# Reading the interface of a minibinder against a MYND domain protein

Our target is a MYND-type domain-containing protein from Mycena: MASQLTIQVSMHGGNARTCNVFLKNPIPAQVKDNLMLLDGWAQKSVMGIGFDMKHSQRWPCEICEEPARDVLFDPRPSLQPENPIVMLDIHHLCEARSGPCHTAVHESVRHRALAMGIPAPPPLPPASKSPEKSQMSPATGSSCAKCQRESTSEDRKMMRCSRCKLTRYCSVDCHAEDWARHGKTCKMIQSVTWSGFPDPTSTKQNEITFGMPGAFK

Our starting design is a minibinder of 94 residues: SNYIYFHVIWSFKEGGETYVAKFDYENKDGDVKAVLKITETKDGKETTETINLDSDDFKDVDANSPSEVVEYIRNILKEKYPDGVDDADIEIGP

Computed backbone of the complex, before any changes:
């Protein structure tokens, strides 16, 4: 029996921007012997990382390339006792619950599942008219993982957690206040690999590693 | 009792050289111990300057406000590196 769940995250944005995040989460003794309990626990683990992925970079929407405001999860679990894995695709979108960009990604996920012969999400109901777009969600690249307020036009730089090299905050205070939540995800993160972003002087000065799960140290 | 502990790392370029400034801050009941280490990389060689700071150095700032302490240190860095600090990549922790 494996001692850890592997979560392999592939994040997707417009302009061929991606990020791969490799996570390990120790499996509690209480769920090791029960596949139903393991499945429920694994789903909870996956859903718990959303703010850390959403507030990670200046993501453009995968479809329209406007600033992303939310994420859409596409998990594919393979919970074998000897090697439990969840492959997780995360799509950065300007709207993740409605609208043409959400519809395009939802249909792409559905088409892929049907082509692979695996269960697909149900088709979306026909949109008669888009409801008035919510004004609430700020762009994730300009908003803090804790307070979620959009930066002013002064273009103040966000700060990044030095331990995991992923989650962004507007201040030291917000990072400290978020630690009870973020710390759980932070401890799971083994590596973060960015691709396609044009800023070569970012925190990604190291070589980009492309490989199978066993290539991570 | 009041216990504040954090660090901030600025990574930036100035005059063609690469700089990393790491600020470590501890305030235990008003007793401040802080260190600013600035590492320059020039032609593949690293040199490090270390500045030790204490409570007297933060007299004009609320030493119990991490954001004010960080802004004060950022302003010191901005004076020394006027072109690069505004474009720094910033990391925070404990």
């Amino acid at each position: 029996m494996a001692s850890q769940l592997t979560i392999q995250v592939s994040m997707h944005g417009g302009n061929a921007r991606t990020c791969n995040v490799f996570l390990k989460n120790p499996i509690p003794a209480q769920v090791k012997d029960n596949l139903m309990l393991l499945d429920g626990w694994a789903q909870k683990s996956v859903m718990g990382i959303g703010f850390d992925m959403k507030h990670s970079q200046r993501w453009p929407c995968e479809i329209c390339e406007e600033p992303a405001r939310d994420v859409l999860f596409d998990p594919r679990p393979s919970l074998q006792p000897e090697n439990p894995i969840v492959m997780l695709d995360i799509h950065h979108l300007c709207e993740a619950r409605s609208g043409p960009c959400h519809t395009a990604v939802h249909e792409s996920v559905r088409h892929r599942a049907l082509a692979m012969g695996i269960p697909a999400p149900p088709p979306l109901p026909p949109a008669s008219k888009s409801p008035e777009k919510s004004q609430m969600s700020p762009a994730t690249g300009s908003s803090c993982a804790k307070c979620q307020r959009e930066s002013t036009s002064e273009d103040r730089k966000m700060m990044r957690c030095s331990r995991c090299k992923l989650t962004r905050y507007c201040s030291v205070d917000c990072h400290a206040e978020d630690w009870a939540r973020h710390g759980k995800t932070c401890k799971m993160i083994q590596s973060v690999t960015w691709s396609g972003f044009p800023d070569p002087t970012s925190t990604k000065q190291n070589e980009i590693t492309f490989g199978m799960p066993g290539a991570f140290k | 009792s009041n216990y504040i502990y954090f660090h901030v790392i600025w990574s930036f370029k100035e005059g063609g050289e690469t700089y990393v400034a790491k600020f470590d801050y501890e305030n235990k009941d008003g007793d401040v111990k802080a260190v600013l280490k600035i590492t320059e990389t020039k032609d593949g060689k690293e040199t490090t300057e270390t500045i030790n700071l204490d409570s007297d150095d933060f007299k004009d700032v609320d030493a119990n406000s991490p954001s004010e302490v960080v802004e004060y240190i950022r302003n010191i860095l901005k004076e020394k590196y006027p072109d690069g600090v505004d474009d720094a990549d910033i990391e925070i922790g404990p």

Every structure and binding effect here is computed, and none is measured.

The site combines a target loop, roughly R156 to K165, with a short helix bearing V172, D173, H175 and A176. The binder's last strand runs alongside that loop, its I90 and I92 making backbone hydrogen bonds to target R160 and S162. Binder F6 and P66 rest against target V172.

## The last strand and its neighbors

We begin with P66M and E91K, and predicted affinity falls sharply. Binder P66 sat against target V172, while E91 formed a salt bridge with target K165. The mutant cannot be placed reliably. A lysine facing K165 plausibly brings repulsion, though the methionine may also contribute.

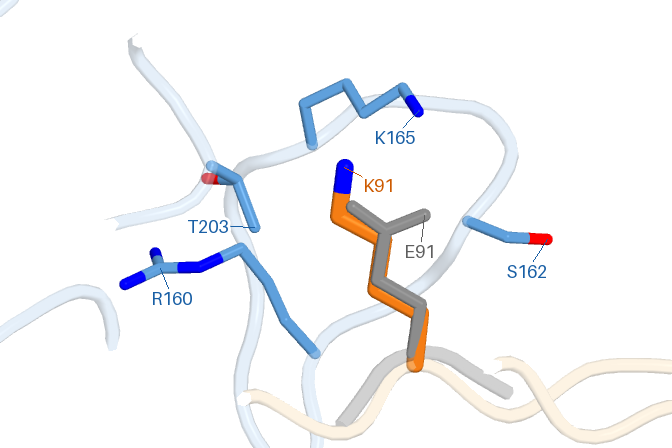
E91K laid onto the earlier pose near target R160, S162 and K165, with the old side chain gray, the new one orange and target residues blue. These views use one predicted model apiece and draw its polar contacts as dashes; the text counts only contacts that most of the models share.

The V8I and I90F mutant will presumably bind far more weakly than the starting design. Binder V8 only grazed target V172, and I90 lay against M159. No dependable pose emerges; perhaps the larger side chains crowd a close fit.

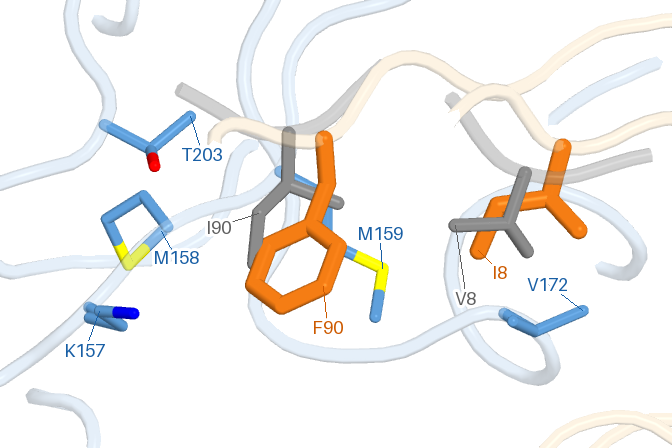
I90F and V8I, with target K157, M158, M159 and V172.

Introducing V8E and S67R greatly decreases predicted affinity. Binder E8 brings a charge to the fringe of the target's hydrophobic M159 and V172, while R67 loses the serine's hydrogen bond to D173. Either could be costly, and new binder contacts from S11 to T201 and E91 to R160 do not compensate.

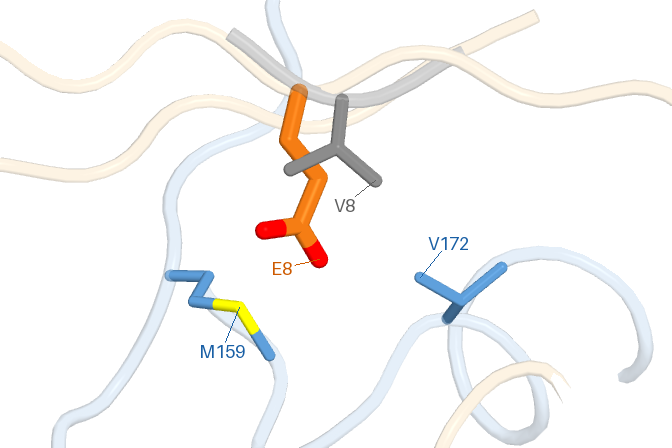
V8E beside target M159 and V172.

## The first strand and the tail

The mutant with K13R and P94T is predicted to outperform the starting design. Binder K13 had no lasting contact, but R13 reaches target T201 and S202, hydrogen bonding to the T201 backbone. P94 simply leaned on target H175; threonine, with its hydroxyl, adds a hydrogen bond there and touches A176. Binder S67 loses its bond to D173. We cannot divide the credit, and both swaps carry forward in the best design so far.

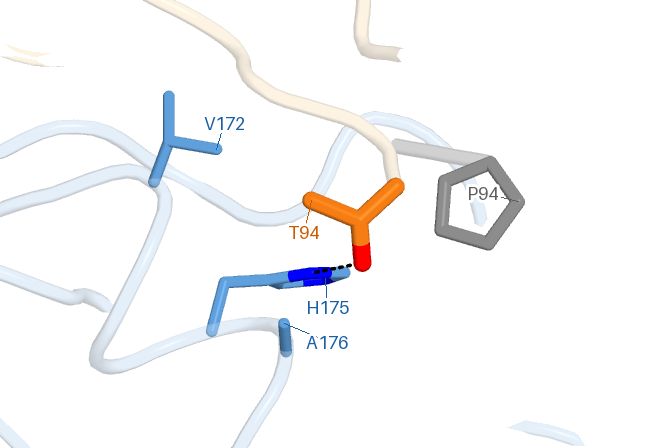
P94T, with target V172, H175 and A176.

With F6Y and E91S, we get what looks like a much worse binder in the prediction. Binder Y6 still meets target V172. S91 keeps touching S162 but cannot make the salt bridge to K165, the likelier problem. Binder R13 also loses its hydrogen bond.

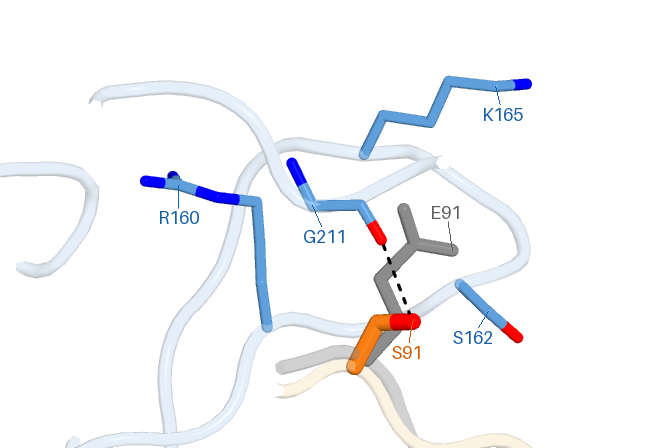
E91S among target R160, S162 and K165.

## The helix and the V172 patch

With S11L and S67D introduced, predicted affinity holds about steady. Binder position 11 only brushes target T201, before and after. S67 skimmed S171 and D173, and the aspartate now sits near D173's like charge, apparently at little net cost. Neither swap is kept.

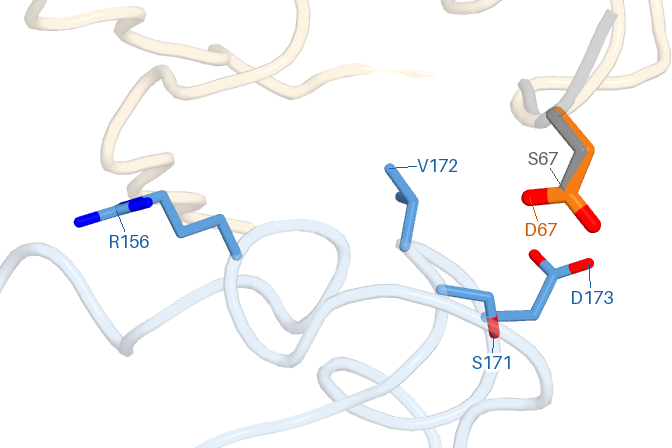
S67D near target S171, V172 and D173.

The F6V and P66K mutant will presumably bind far more weakly than the best design so far. Binder K66 still touches target V172, but the short V6 no longer does, and neighboring H7 loses hold of S162. R13's hydrogen bond also goes, while V70 gains contact with V172 and S67 bonds to D173. The ring may have been supporting this whole corner.

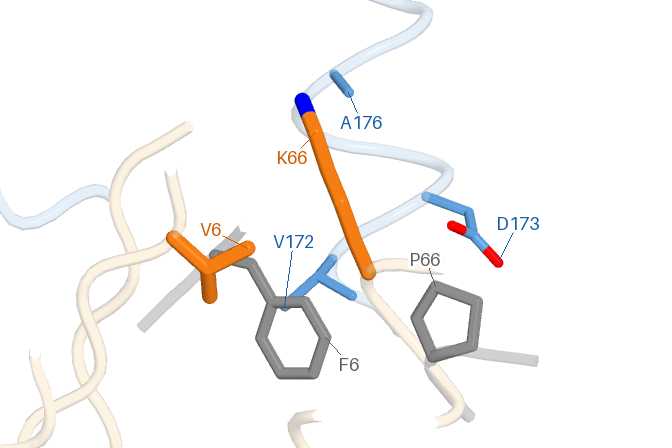
P66K and F6V, with target V172, D173 and A176.

## Around the loop leading into the last strand

Introducing A88S and I90G decreases predicted affinity. Binder G90 keeps the backbone pairing with target R160, but has no side chain to cover K157 and M159. Backbone bonds from binder positions 87 and 88 to K157 vanish, as do R13's hydrogen bond and I92's contact with Y169. This suggests that strand pairing needs side-chain support.

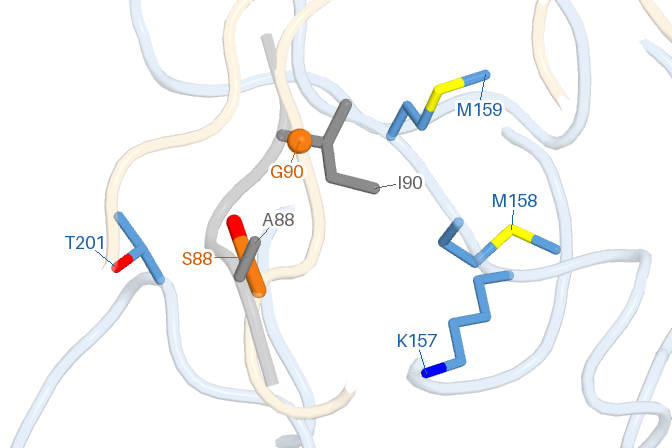
I90G and A88S, with target K157, M158, M159 and T201.

Pairing F6V with A88D gives a mutant predicted to underperform the best design so far by a wide margin. Binder F6 covered target V172, and A88's backbone bonded to K157. Without a trustworthy pose we cannot trace the cause, although both F6V mutants fare badly.

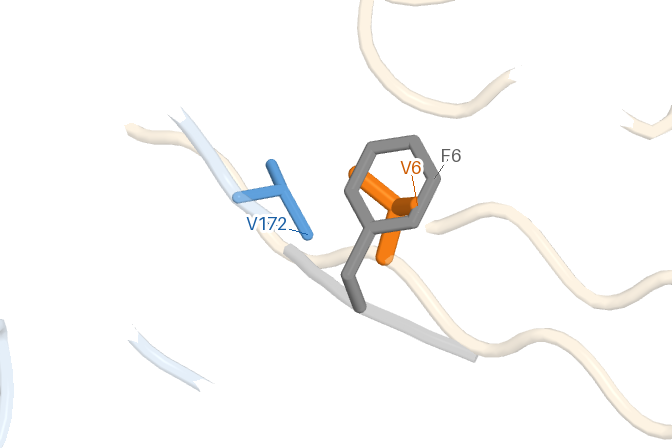
F6V laid onto the earlier pose beside target V172.

The V70S and E71P mutant looks like a worse binder in the model. In the binder, V70 scarcely reached target V172, and neither new residue holds a contact. S67 regains its hydrogen bond and R13 loses its own. The contacts explain little, but proline may disturb the binder's helix.

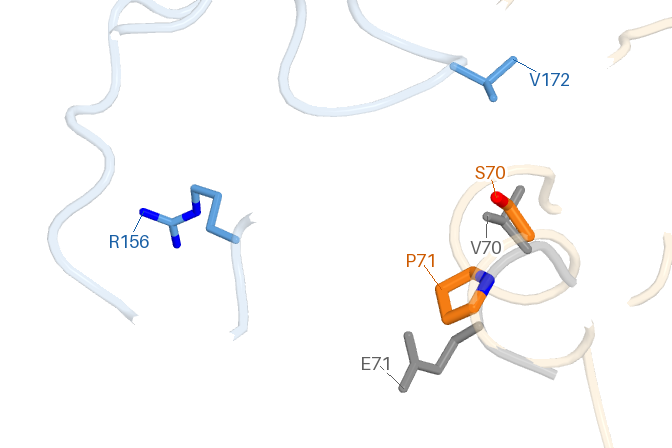
V70S and E71P, with target R156 and V172.

With A88R and E91I introduced, predicted affinity drops steeply. Binder R88 trades the backbone bond to target K157 for contact with T201, and I91 gives up the K165 salt bridge. The pose shifts, and binder R13 and T94 lose their hydrogen bonds. New salt bridges from binder D89 to R160 and R168 are not enough.

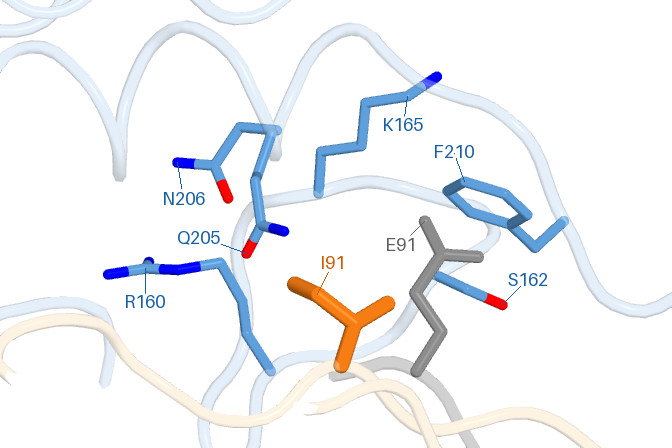
E91I near target R160, S162 and K165.

The R13L and A88D mutant will presumably bind far more weakly than the best design so far. Leucine's side chain cannot reproduce binder R13's hydrogen bond to target T201, and A88 was bonded to K157. As with the earlier A88D mutant, no credible pose appears, which casts suspicion on the aspartate without isolating it.

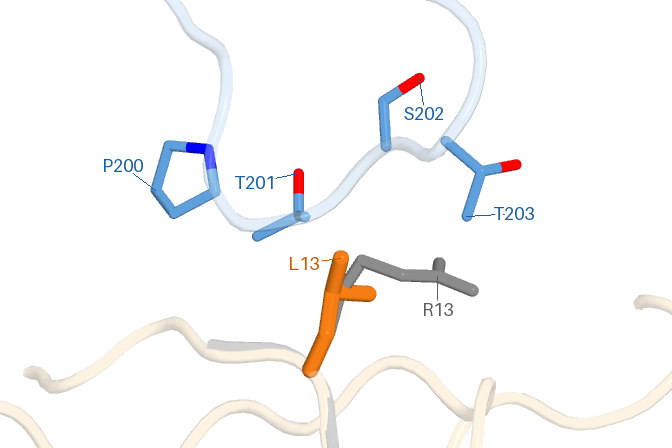
R13L laid onto the earlier pose, with target P200, T201, S202 and T203.

Introducing S67E and D86F lowers predicted affinity sharply. Both binder positions were peripheral, S67 near target D173 and D86 near K157, and the mutant's placement is uncertain. Charge repulsion alone is an unconvincing explanation, since S67D was tolerated.

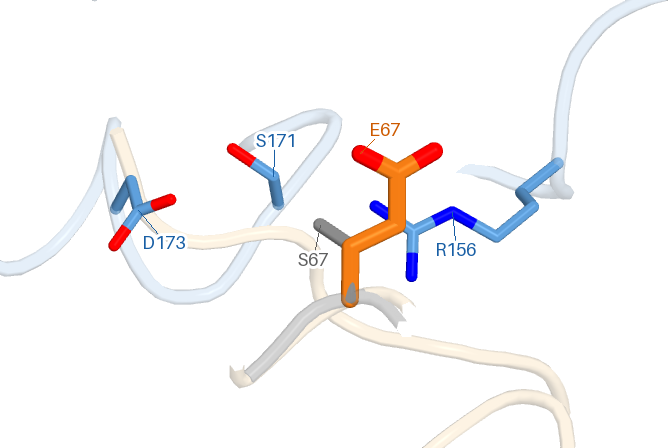
S67E laid onto the earlier pose near target R156, S171 and D173.

## Along the R160 loop

With R13M and D89Y, predicted binding parallels the best design so far. Binder M13 lets go of target T201 and S202, while Y89 lies against R160 and hydrogen bonds to it, where the aspartate had no stable contact. The pose shifts, costing A88's bond to K157 and restoring S67's to D173. Gains and losses may cancel, and neither swap is kept.

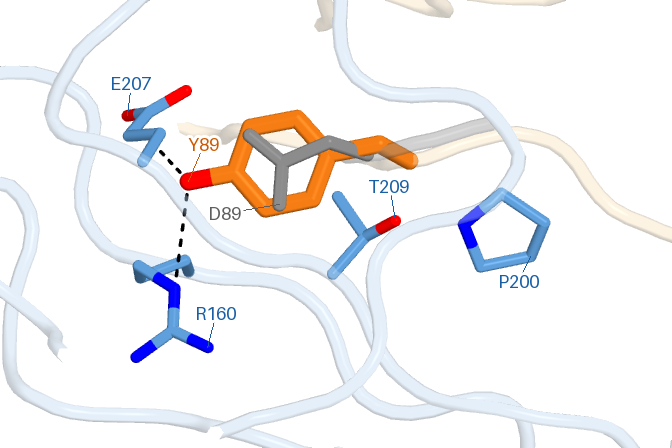
D89Y, with target R160, P200, E207 and T209.

The V70A and I92A mutant looks like a worse binder in the prediction. Binder position 70 remains marginal. A92 retains its backbone bonds and touches target M159, but no longer reaches Y169, V172 or H175, probably leaving that hollow underfilled. The pose shifts, and the binder's hydrogen bonds to K157 and H175 disappear.

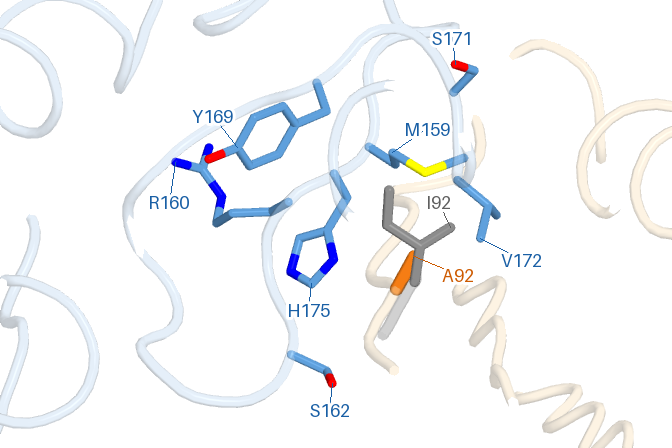
I92A among target M159, Y169, V172 and H175.

With F12I and E91D introduced, predicted affinity rises. Binder position 12 loses only a glancing contact with target T201. The shorter D91 keeps its negative charge and forms salt bridges with both R160 and K165. In a shifted pose, binder E71 and R74 meet target R156 and S67 bonds to D173, while R13 releases T201 and A88 loses its bond to K157. The aspartate is the tempting explanation, but it is never tested alone. Both swaps are kept.

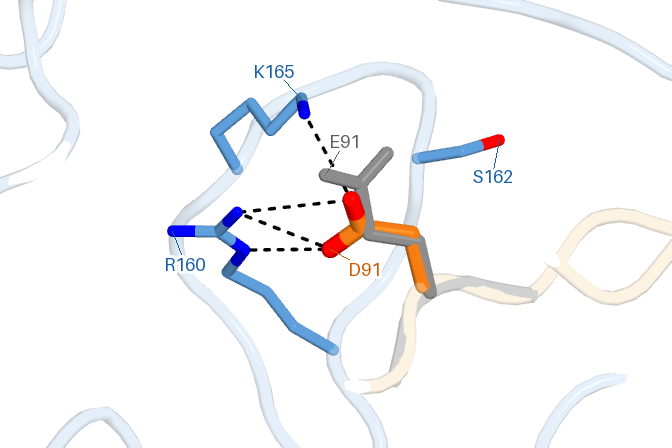
E91D with the old binder laid onto the new pose, beside target R160, S162 and K165.

## What this target wants

The best design overall carries F12I, K13R, E91D and P94T: SNYIYFHVIWSIREGGETYVAKFDYENKDGDVKAVLKITETKDGKETTETINLDSDDFKDVDANSPSEVVEYIRNILKEKYPDGVDDADIDIGT

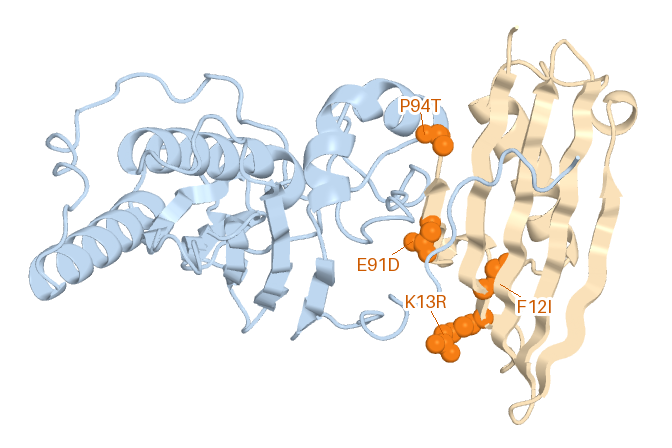
The final complex, target pale blue and binder pale orange, with side chains that differ from the start as orange spheres.

This design has a confidently modelled interface and is predicted to bind better than the start. Because the swaps all come in pairs, lessons about single positions remain inferences.

The predictions favor a binder strand paired with target R160 and S162, with isoleucine-sized hydrophobic side chains at 90 and 92 covering M159 and the V172 and H175 patch. Between them, position 91 favors an acid facing K165, with aspartate also engaging R160. Phenylalanine at 6 and proline at 66 suit V172, H7 holds S162, and threonine at 94 offers H175 a hydrogen bond. The contacts of binder positions 13 and 67 come and go, and seem less essential.

The predictions argue against removing the negative charge at 91, shrinking 6, 90 or 92, adding a ring at 90, replacing the alanine at 88, or putting proline at 71 in the helix.